Designing an antibody Fv against a Nitrobacter vulgaris PTS EIIA type-2 domain-containing protein

The target was the PTS EIIA type-2 domain-containing protein from Nitrobacter vulgaris: MQLADYLSEENTLVDVQASTKTDLLSNLCARAAVAASSDEKTVSCEILKREGLGSTGVGGGVAIPHARIPGLKSAFGVLARLQKPIDFEAIDGEPVDIVFLLLLPTATSGEHLNVLAAVARRLRNAEALQALRQAQDGAAFHSAMVA

The starting Fv, numbered sequentially along each chain: VH: EVKLHQSGAELVNPGASVKISCKAPGYSILKFPVEWVKQRPGHGLEWIGEIDAPLGLTNYNEKFKDKATFTADTSSNTAYMQLSSLTSDDSAVYYCAKIEPGYWGQGTTVTVSS VL: DIELTQSPSSMYASLGERVTITCKASQDISNELNWFQQKPGKSPKTLIYHADKLMDGVPSRFSGSGSGQDYSLIISSLEFEDMGIYYCLQYYDVTITFGGGTKLELK

Predicted starting complex, target first:
């Protein structure tokens, strides 16, 4: 499995400004919906529904908001580094500056759960997080995530 | 000292199921992925899979996806692995573990009678 | 799956000796490697996590080093209680894999 198949460079965003978790998720869902040719209200609704079951802030300044999206053909990612960390209700109580929004098909295969697991493993890697936080442009940011 | 505690040894008949528990007194096991590992002589250590309760995710080694089922109970702060349709090949010591930092349970011996 | 090759598979060493055990991964694993010890009839005990981080309560004679594909566990001065089998594991990939083990015996 290669993360580059699910995250293109144009969907990596550096220096994102957002004041709240809700504002950030609304913005990322809008971008992801356009990029994945999906309905924005459906994407936003499913992401917020999943996030409402428990924060996807997994610690270390990282969150992985995700949801299954009706009609989506393949997994699709948007990765953002925030200019200022925000409260995401993360499990370690720390603010979040790295957010990977992951849209998943409603397919019955386990392949899509492997994508989420791969994203989580990469974003728990200390060296990868350092490279993501130090990246000076979108190309470096994308390369740090998918390499 | 934080340690993972597993349920006790099981002696069972072929075709039965067992459910092994894993919890950490004074430590929330549901904040991190919990790994499950099989060990038997001549086969080394084998990763069965993990439950990532923060993400609501279970991930199985393909070899074990029809053998093992992972669950977690938030009210008791306990992770579980159920093994089904037991055969003699399932006789082993099973561990739960946390990887970073690394903690291991004491192990649960499952013996499937012949 | 990422293969981990440990060397040596077994060795004899004397008390006070410096012991080095190696683990080679089939690809770069970004320091996502743990070392653990298992004594006969006992559960595993993690010594080193994330390639070079010492677990609380583990003696300082243990250390880890390496990067990329090549990792080492070092015991600076062997003690009697260090006998047992040593394993590496990697968690860089979704599928966790283990080295074959290194049996350390007193000479």

All structures and changes in binding were computed predictions, not measurements.

The design bearing heavy-chain L55F was predicted to underperform the starting design by a wide margin. In CDR-H2, L55 had nestled against target T56, V58, I64 and H66. With phenylalanine the complex could not be modelled reliably, so a ring too bulky for the site was only a possible explanation. The starting design remained the incumbent.

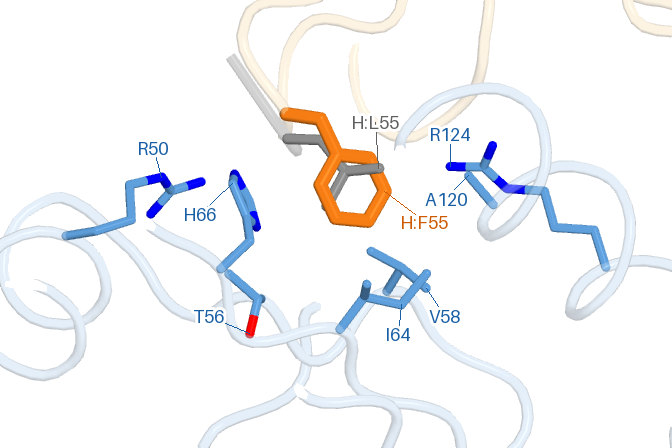
Heavy-chain L55F near target T56, V58, I64 and H66, with the old side chain in gray, the new one in orange and target residues in blue. Here and below, any dashes link polar atoms that lie close in one sampled model; the text goes by what most predictions agree on, which may be fewer bonds.

Heavy-chain P33V was expected to lower affinity for the target. In CDR-H1, P33 had rested against target R124, which valine only grazed, and heavy-chain P54 lost its backbone hydrogen bond to target R50. The proline ring may have both supported the arginine and steadied the neighboring loops.

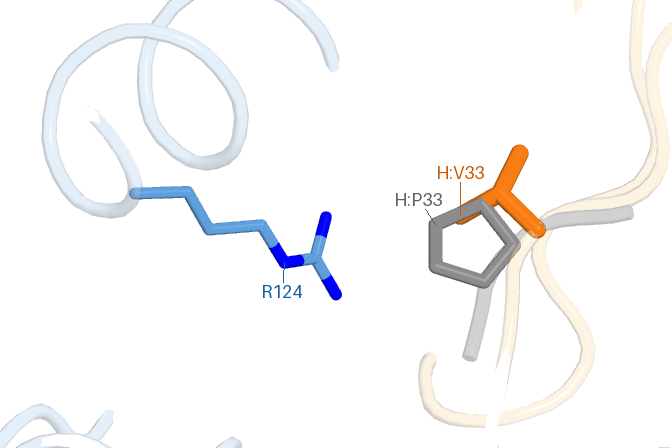
Heavy-chain P33V beside target R124.

For modelled binding, heavy-chain D52L was strongly detrimental. D52, in CDR-H2, had formed a salt bridge with target R124, whereas leucine merely brushed target A120. New links appeared from the heavy-chain K31 backbone to target R124 and from light-chain E32 to target R122, but apparently could not make up for removing the arginine's charged partner.

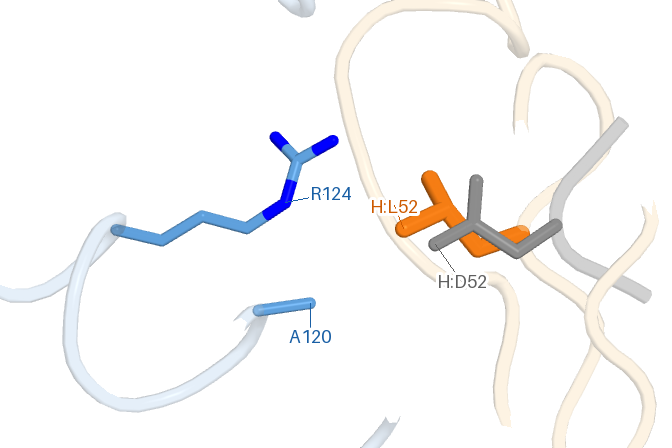
Heavy-chain D52L with target A120 and R124.

As a result of heavy-chain E50D, predicted affinity decreased. The shorter acid kept this CDR-H2 position's salt bridge to target R121. However, heavy-chain P54 lost its bond to target R50, heavy-chain L57 left target A117, and light-chain E32 lost its bond to target N125. Reaching the arginine with one less methylene may have shifted the whole Fv.

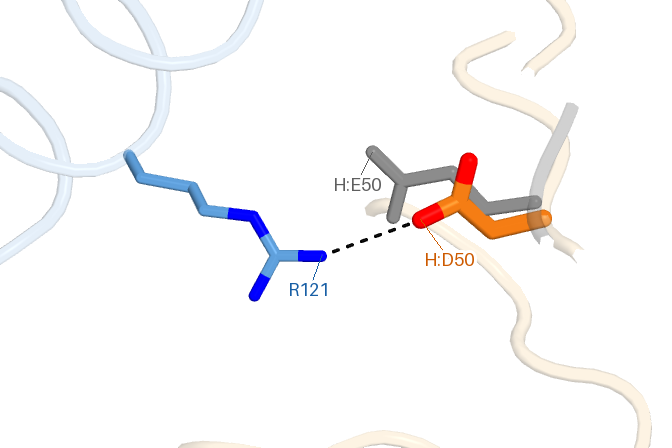
Heavy-chain E50D beside target R121.

The design bearing light-chain I29V+V94P outperformed the incumbent in the predictions. Position 29, in CDR-L1, made no lasting target contact with either side chain. In CDR-L3, P94 kept the valine's packing on target A117 and A118 and its backbone hydrogen bond to target R121, and also reached target N114. Proline may have stiffened the loop against this alanine-rich helical surface, but neither edit was tested alone, so the credit could not be assigned. Both were carried forward.

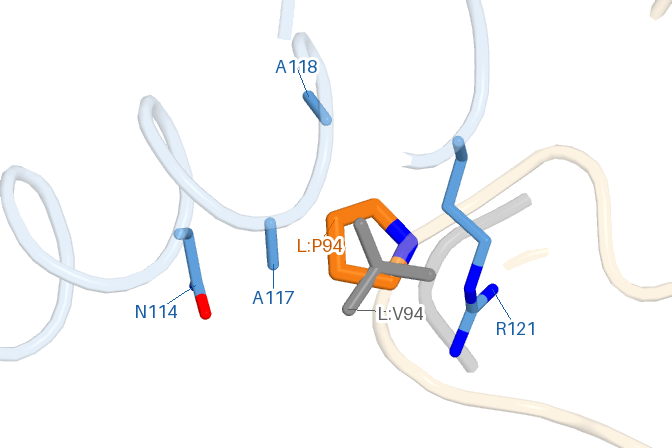
Light-chain V94P with target N114, A117, A118 and R121.

Heavy-chain L55Y was expected to lower affinity sharply. Tyrosine touched the same target residues as leucine, T56, V58, I64 and H66, and added A120. Yet the backbone hydrogen bond from this position to target R50 disappeared, as did the bond between light-chain Y92 and target R122. The ring probably fitted only by displacing the loop, so touching more residues did not mean a better fit.

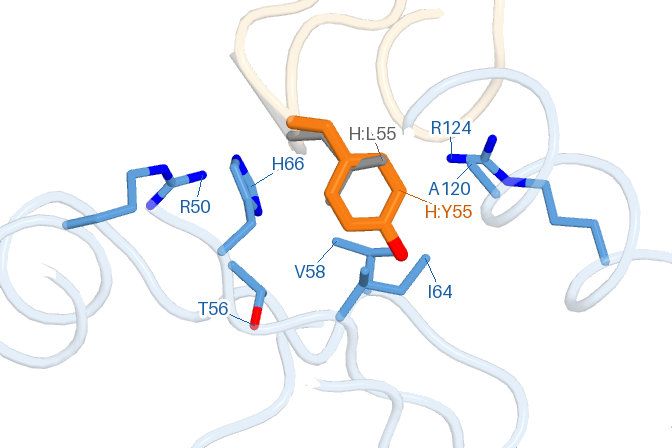
Heavy-chain L55Y among target R50, T56, V58, I64, H66 and A120.

For predicted binding, light-chain E32D was beneficial. Both acids at this CDR-L1 position hydrogen-bonded to target N125 and lay against it, and the only other change was that light-chain H50 stopped packing on target E127. The contacts did not explain the gain, although a shorter side chain generally gives up less freedom when it is fixed in a bond. This design became the incumbent.

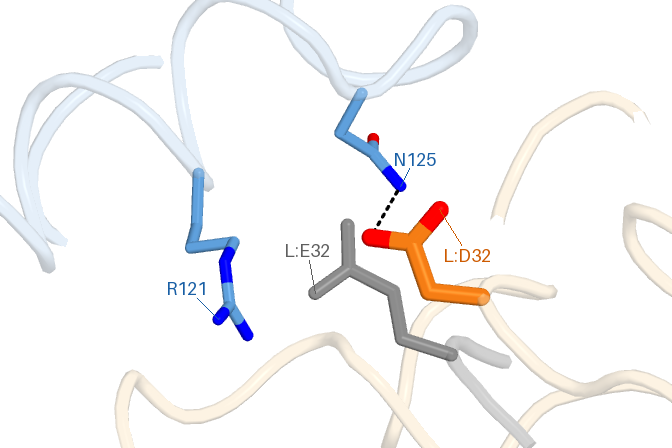
Light-chain E32D with target R121 and N125.

With heavy-chain E35W, computed affinity decreased. Glutamate and tryptophan alike made only glancing contact with target R121 from the end of CDR-H1, so the contacts offered little explanation. Losing a negative charge near the arginine, or crowding the space between the two variable domains, could have been responsible.

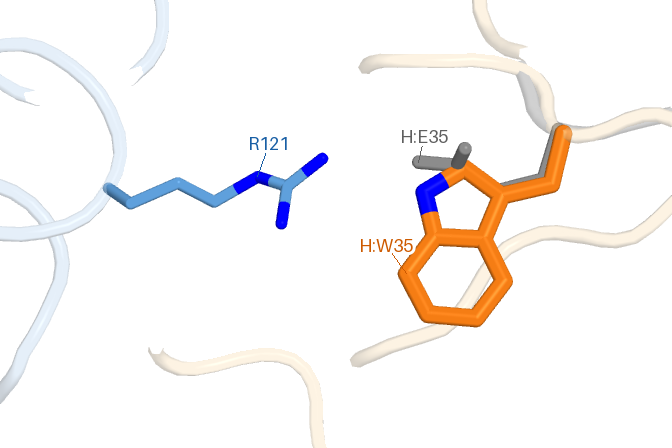
Heavy-chain E35W near target R121.

The design bearing heavy-chain P33S was predicted to fall far below the incumbent. Like valine, serine scarcely reached target R124. Heavy-chain K31 also came away from target I91, heavy-chain N59 left target A117, and light-chain S30 lost its backbone bond to target N125. A new salt bridge from light-chain K53 to target E127 did not compensate. Small, polar serine presumably supplied neither the packing surface nor the rigidity of proline.

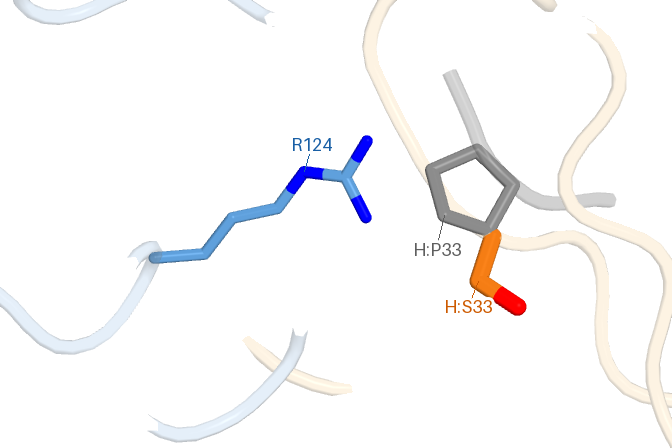
Heavy-chain P33S beside target R124.

Heavy-chain L55F, now made in the updated incumbent, was expected to lower affinity greatly. This time a structure could be interpreted, in which phenylalanine kept the leucine's packing partners and added target A120. It lost the backbone hydrogen bonds to target R50 and H66, while heavy-chain P54 and N59 parted from target I91 and A117, respectively. The resemblance to tyrosine suggested that the trouble lay in the ring itself and not in the hydroxyl.

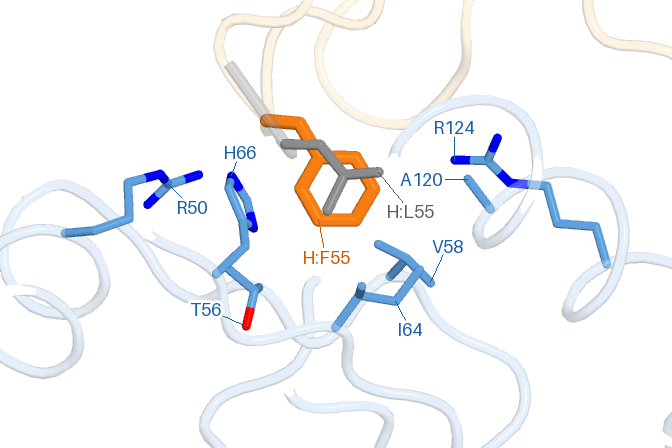
Heavy-chain L55F among target R50, T56, V58, I64, H66 and A120.

For modelled binding, heavy-chain P54K was beneficial. Lysine retained this CDR-H2 position's backbone hydrogen bond to target R50 and its packing on target I91. It also lay along target S55 and hydrogen-bonded to that residue's backbone. A long side chain ending in an amine seemed well suited to reaching the target loop without disturbing the existing contacts. The edit joined the incumbent.

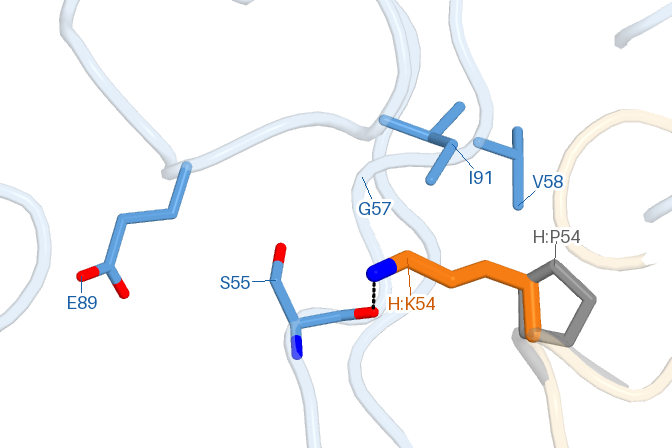
Heavy-chain P54K with target S55, G57, V58, E89 and I91.

Following light-chain D32W, predicted affinity decreased. Tryptophan leaned on target R122 and N125 but lacked the aspartate's hydrogen bond to N125. Light-chain S30 lost its bonds to that asparagine too, and heavy-chain P33 left target R124. Contacts gained elsewhere, including a hydrogen bond from heavy-chain E100 to target N125, did not offset this. The site appeared to prefer a compact polar group to a broad ring.

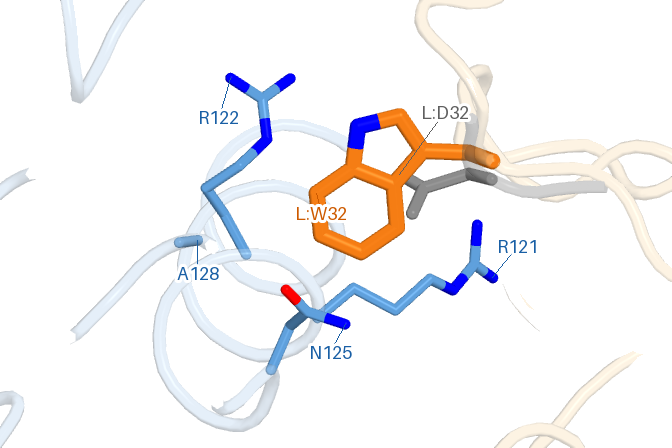
Light-chain D32W with target R121, R122, N125 and A128, the old binder laid onto the new pose.

The design bearing light-chain N31E was predicted to perform far worse than the incumbent. In CDR-L1, N31 had hydrogen-bonded to target E127 and rested against it. Glutamate instead placed a negative charge beside that acid, making repulsion the likely cause.

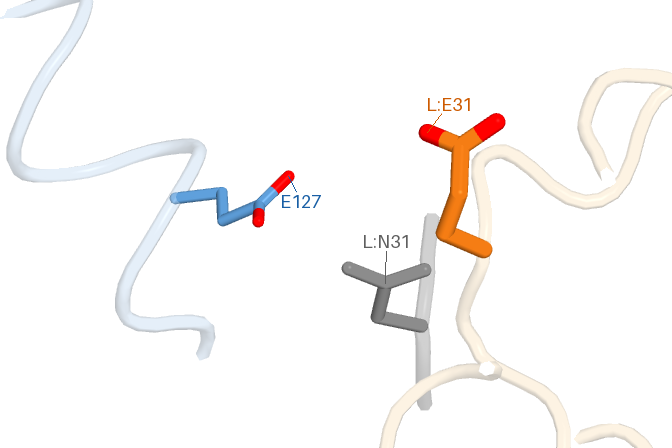
Heavy-chain and target context aside, light-chain N31E is shown beside target E127.

Light-chain N31Y was expected to leave affinity roughly intact. Tyrosine still lay against target E127 but made no hydrogen bond to it, and light-chain D32 now came close to that like charge. The asparagine's bond therefore seemed replaceable, which supported repulsion as the main problem with glutamate. The incumbent kept N31.

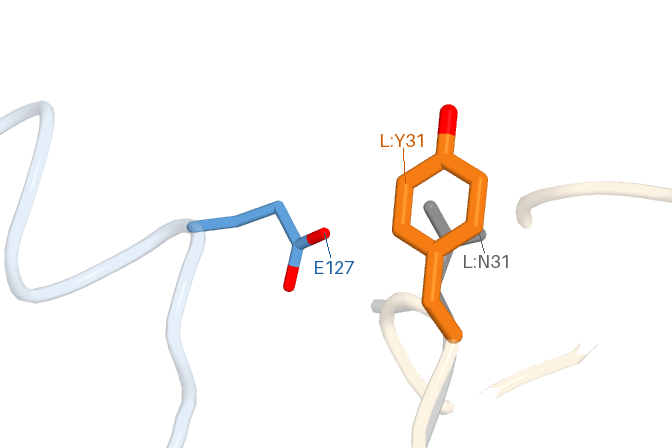
Light-chain N31Y beside target E127.

For predicted binding, heavy-chain E50S was severely detrimental. Serine lost the salt bridge to target R121 and made no persistent target contact. Heavy-chain E35 took over pairing with the arginine, but CDR-H2 appeared to shift. Its L57 and N59 gained contacts with target L113 and N114, respectively, while its K54 lost the bond to target R50 and its L55 lost both the packing on target I64 and the bond to target H66. Together with E50D, this suggested that the position needed glutamate's reach as well as its charge.

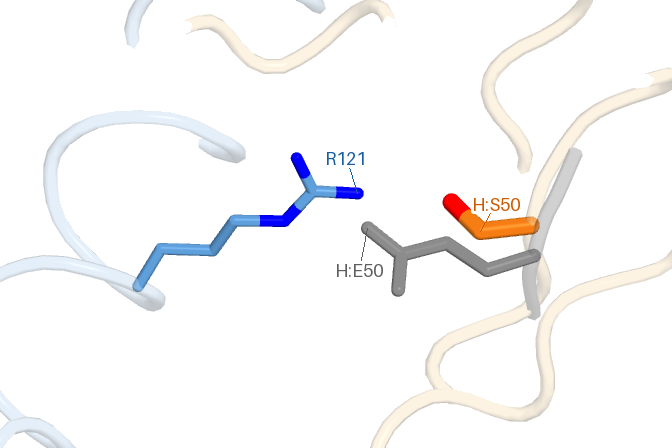
Heavy-chain E50S near target R121.

As a result of heavy-chain P33R+L55P, computed affinity fell steeply. No trustworthy structure emerged, so the new contacts were unknown. Arginine might have been repelled by target R124, and proline might have distorted the CDR-H2 backbone that had bonded to target R50 and H66. The two effects could not be separated.

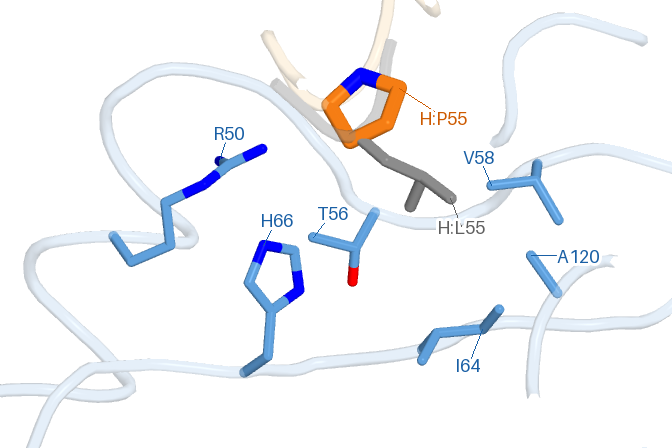
Heavy-chain L55P with target R50, T56, V58, I64, H66 and A120.

The design bearing heavy-chain E100L was predicted to underperform the incumbent. E100, in CDR-H3, had no stable target contact, and leucine only skimmed target R121. The light chain gained packing on target E127 and R121, but heavy-chain K31, K54 and L55 lost contacts with target I91, R50 and I64, respectively. The glutamate may have helped indirectly, through its charge near the target's arginines or by supporting the Fv's orientation.

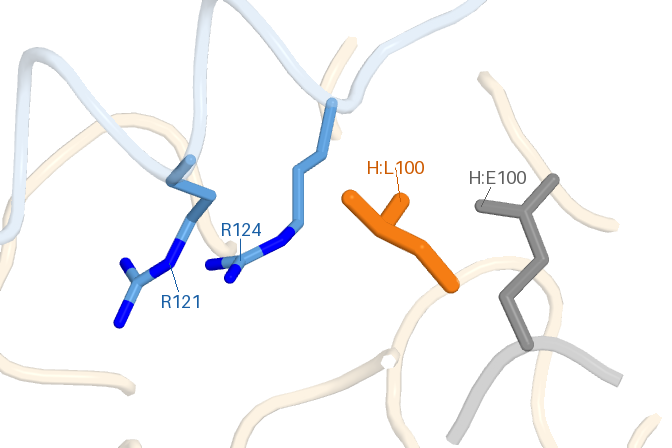
Heavy-chain E100L near target R121 and R124.

The best design overall combined heavy-chain P54K with light-chain I29V+E32D+V94P and was predicted to bind far better than the starting design, with a confidently modelled interface: VH: EVKLHQSGAELVNPGASVKISCKAPGYSILKFPVEWVKQRPGHGLEWIGEIDAKLGLTNYNEKFKDKATFTADTSSNTAYMQLSSLTSDDSAVYYCAKIEPGYWGQGTTVTVSS VL: DIELTQSPSSMYASLGERVTITCKASQDVSNDLNWFQQKPGKSPKTLIYHADKLMDGVPSRFSGSGSGQDYSLIISSLEFEDMGIYYCLQYYDPTITFGGGTKLELK

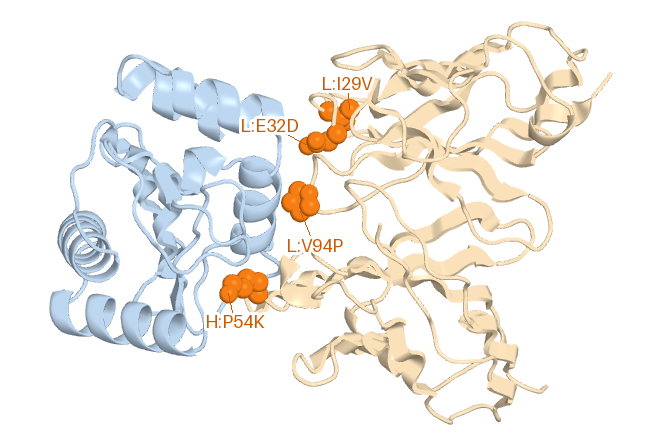
The whole final complex, with the target in pale blue, the binder in pale orange and side chains that differ from the start as orange spheres.

The predictions favored a binder that met the target's helical arginines with well-placed acids: heavy-chain E50 for target R121 and heavy-chain D52 for target R124, with heavy-chain P33 resting against the latter. They favored an aliphatic leucine at heavy-chain 55, set among target T56, V58, I64 and H66 with its backbone bonded to target R50 and H66. Next to it, lysine at heavy-chain 54 usefully reached the target S55 backbone.

On the light chain, the predictions favored a short acid at position 32 for target N125 and an uncharged residue, asparagine or tyrosine, at position 31 beside target E127. The CDR-L3 backbone held target R121, while light-chain P94, favored as a pair with V29, covered target A117 and A118.

The predictions argued against aromatic rings at heavy-chain 55, tryptophan at heavy-chain 35 or light-chain 32, and an acid at light-chain 31. They also disfavored replacing heavy-chain P33, shortening heavy-chain E50, or removing the charge from heavy-chain E50, D52 or even the outlying E100. Extra contacts tended not to help when they came at the expense of the existing hydrogen bonds and salt bridges.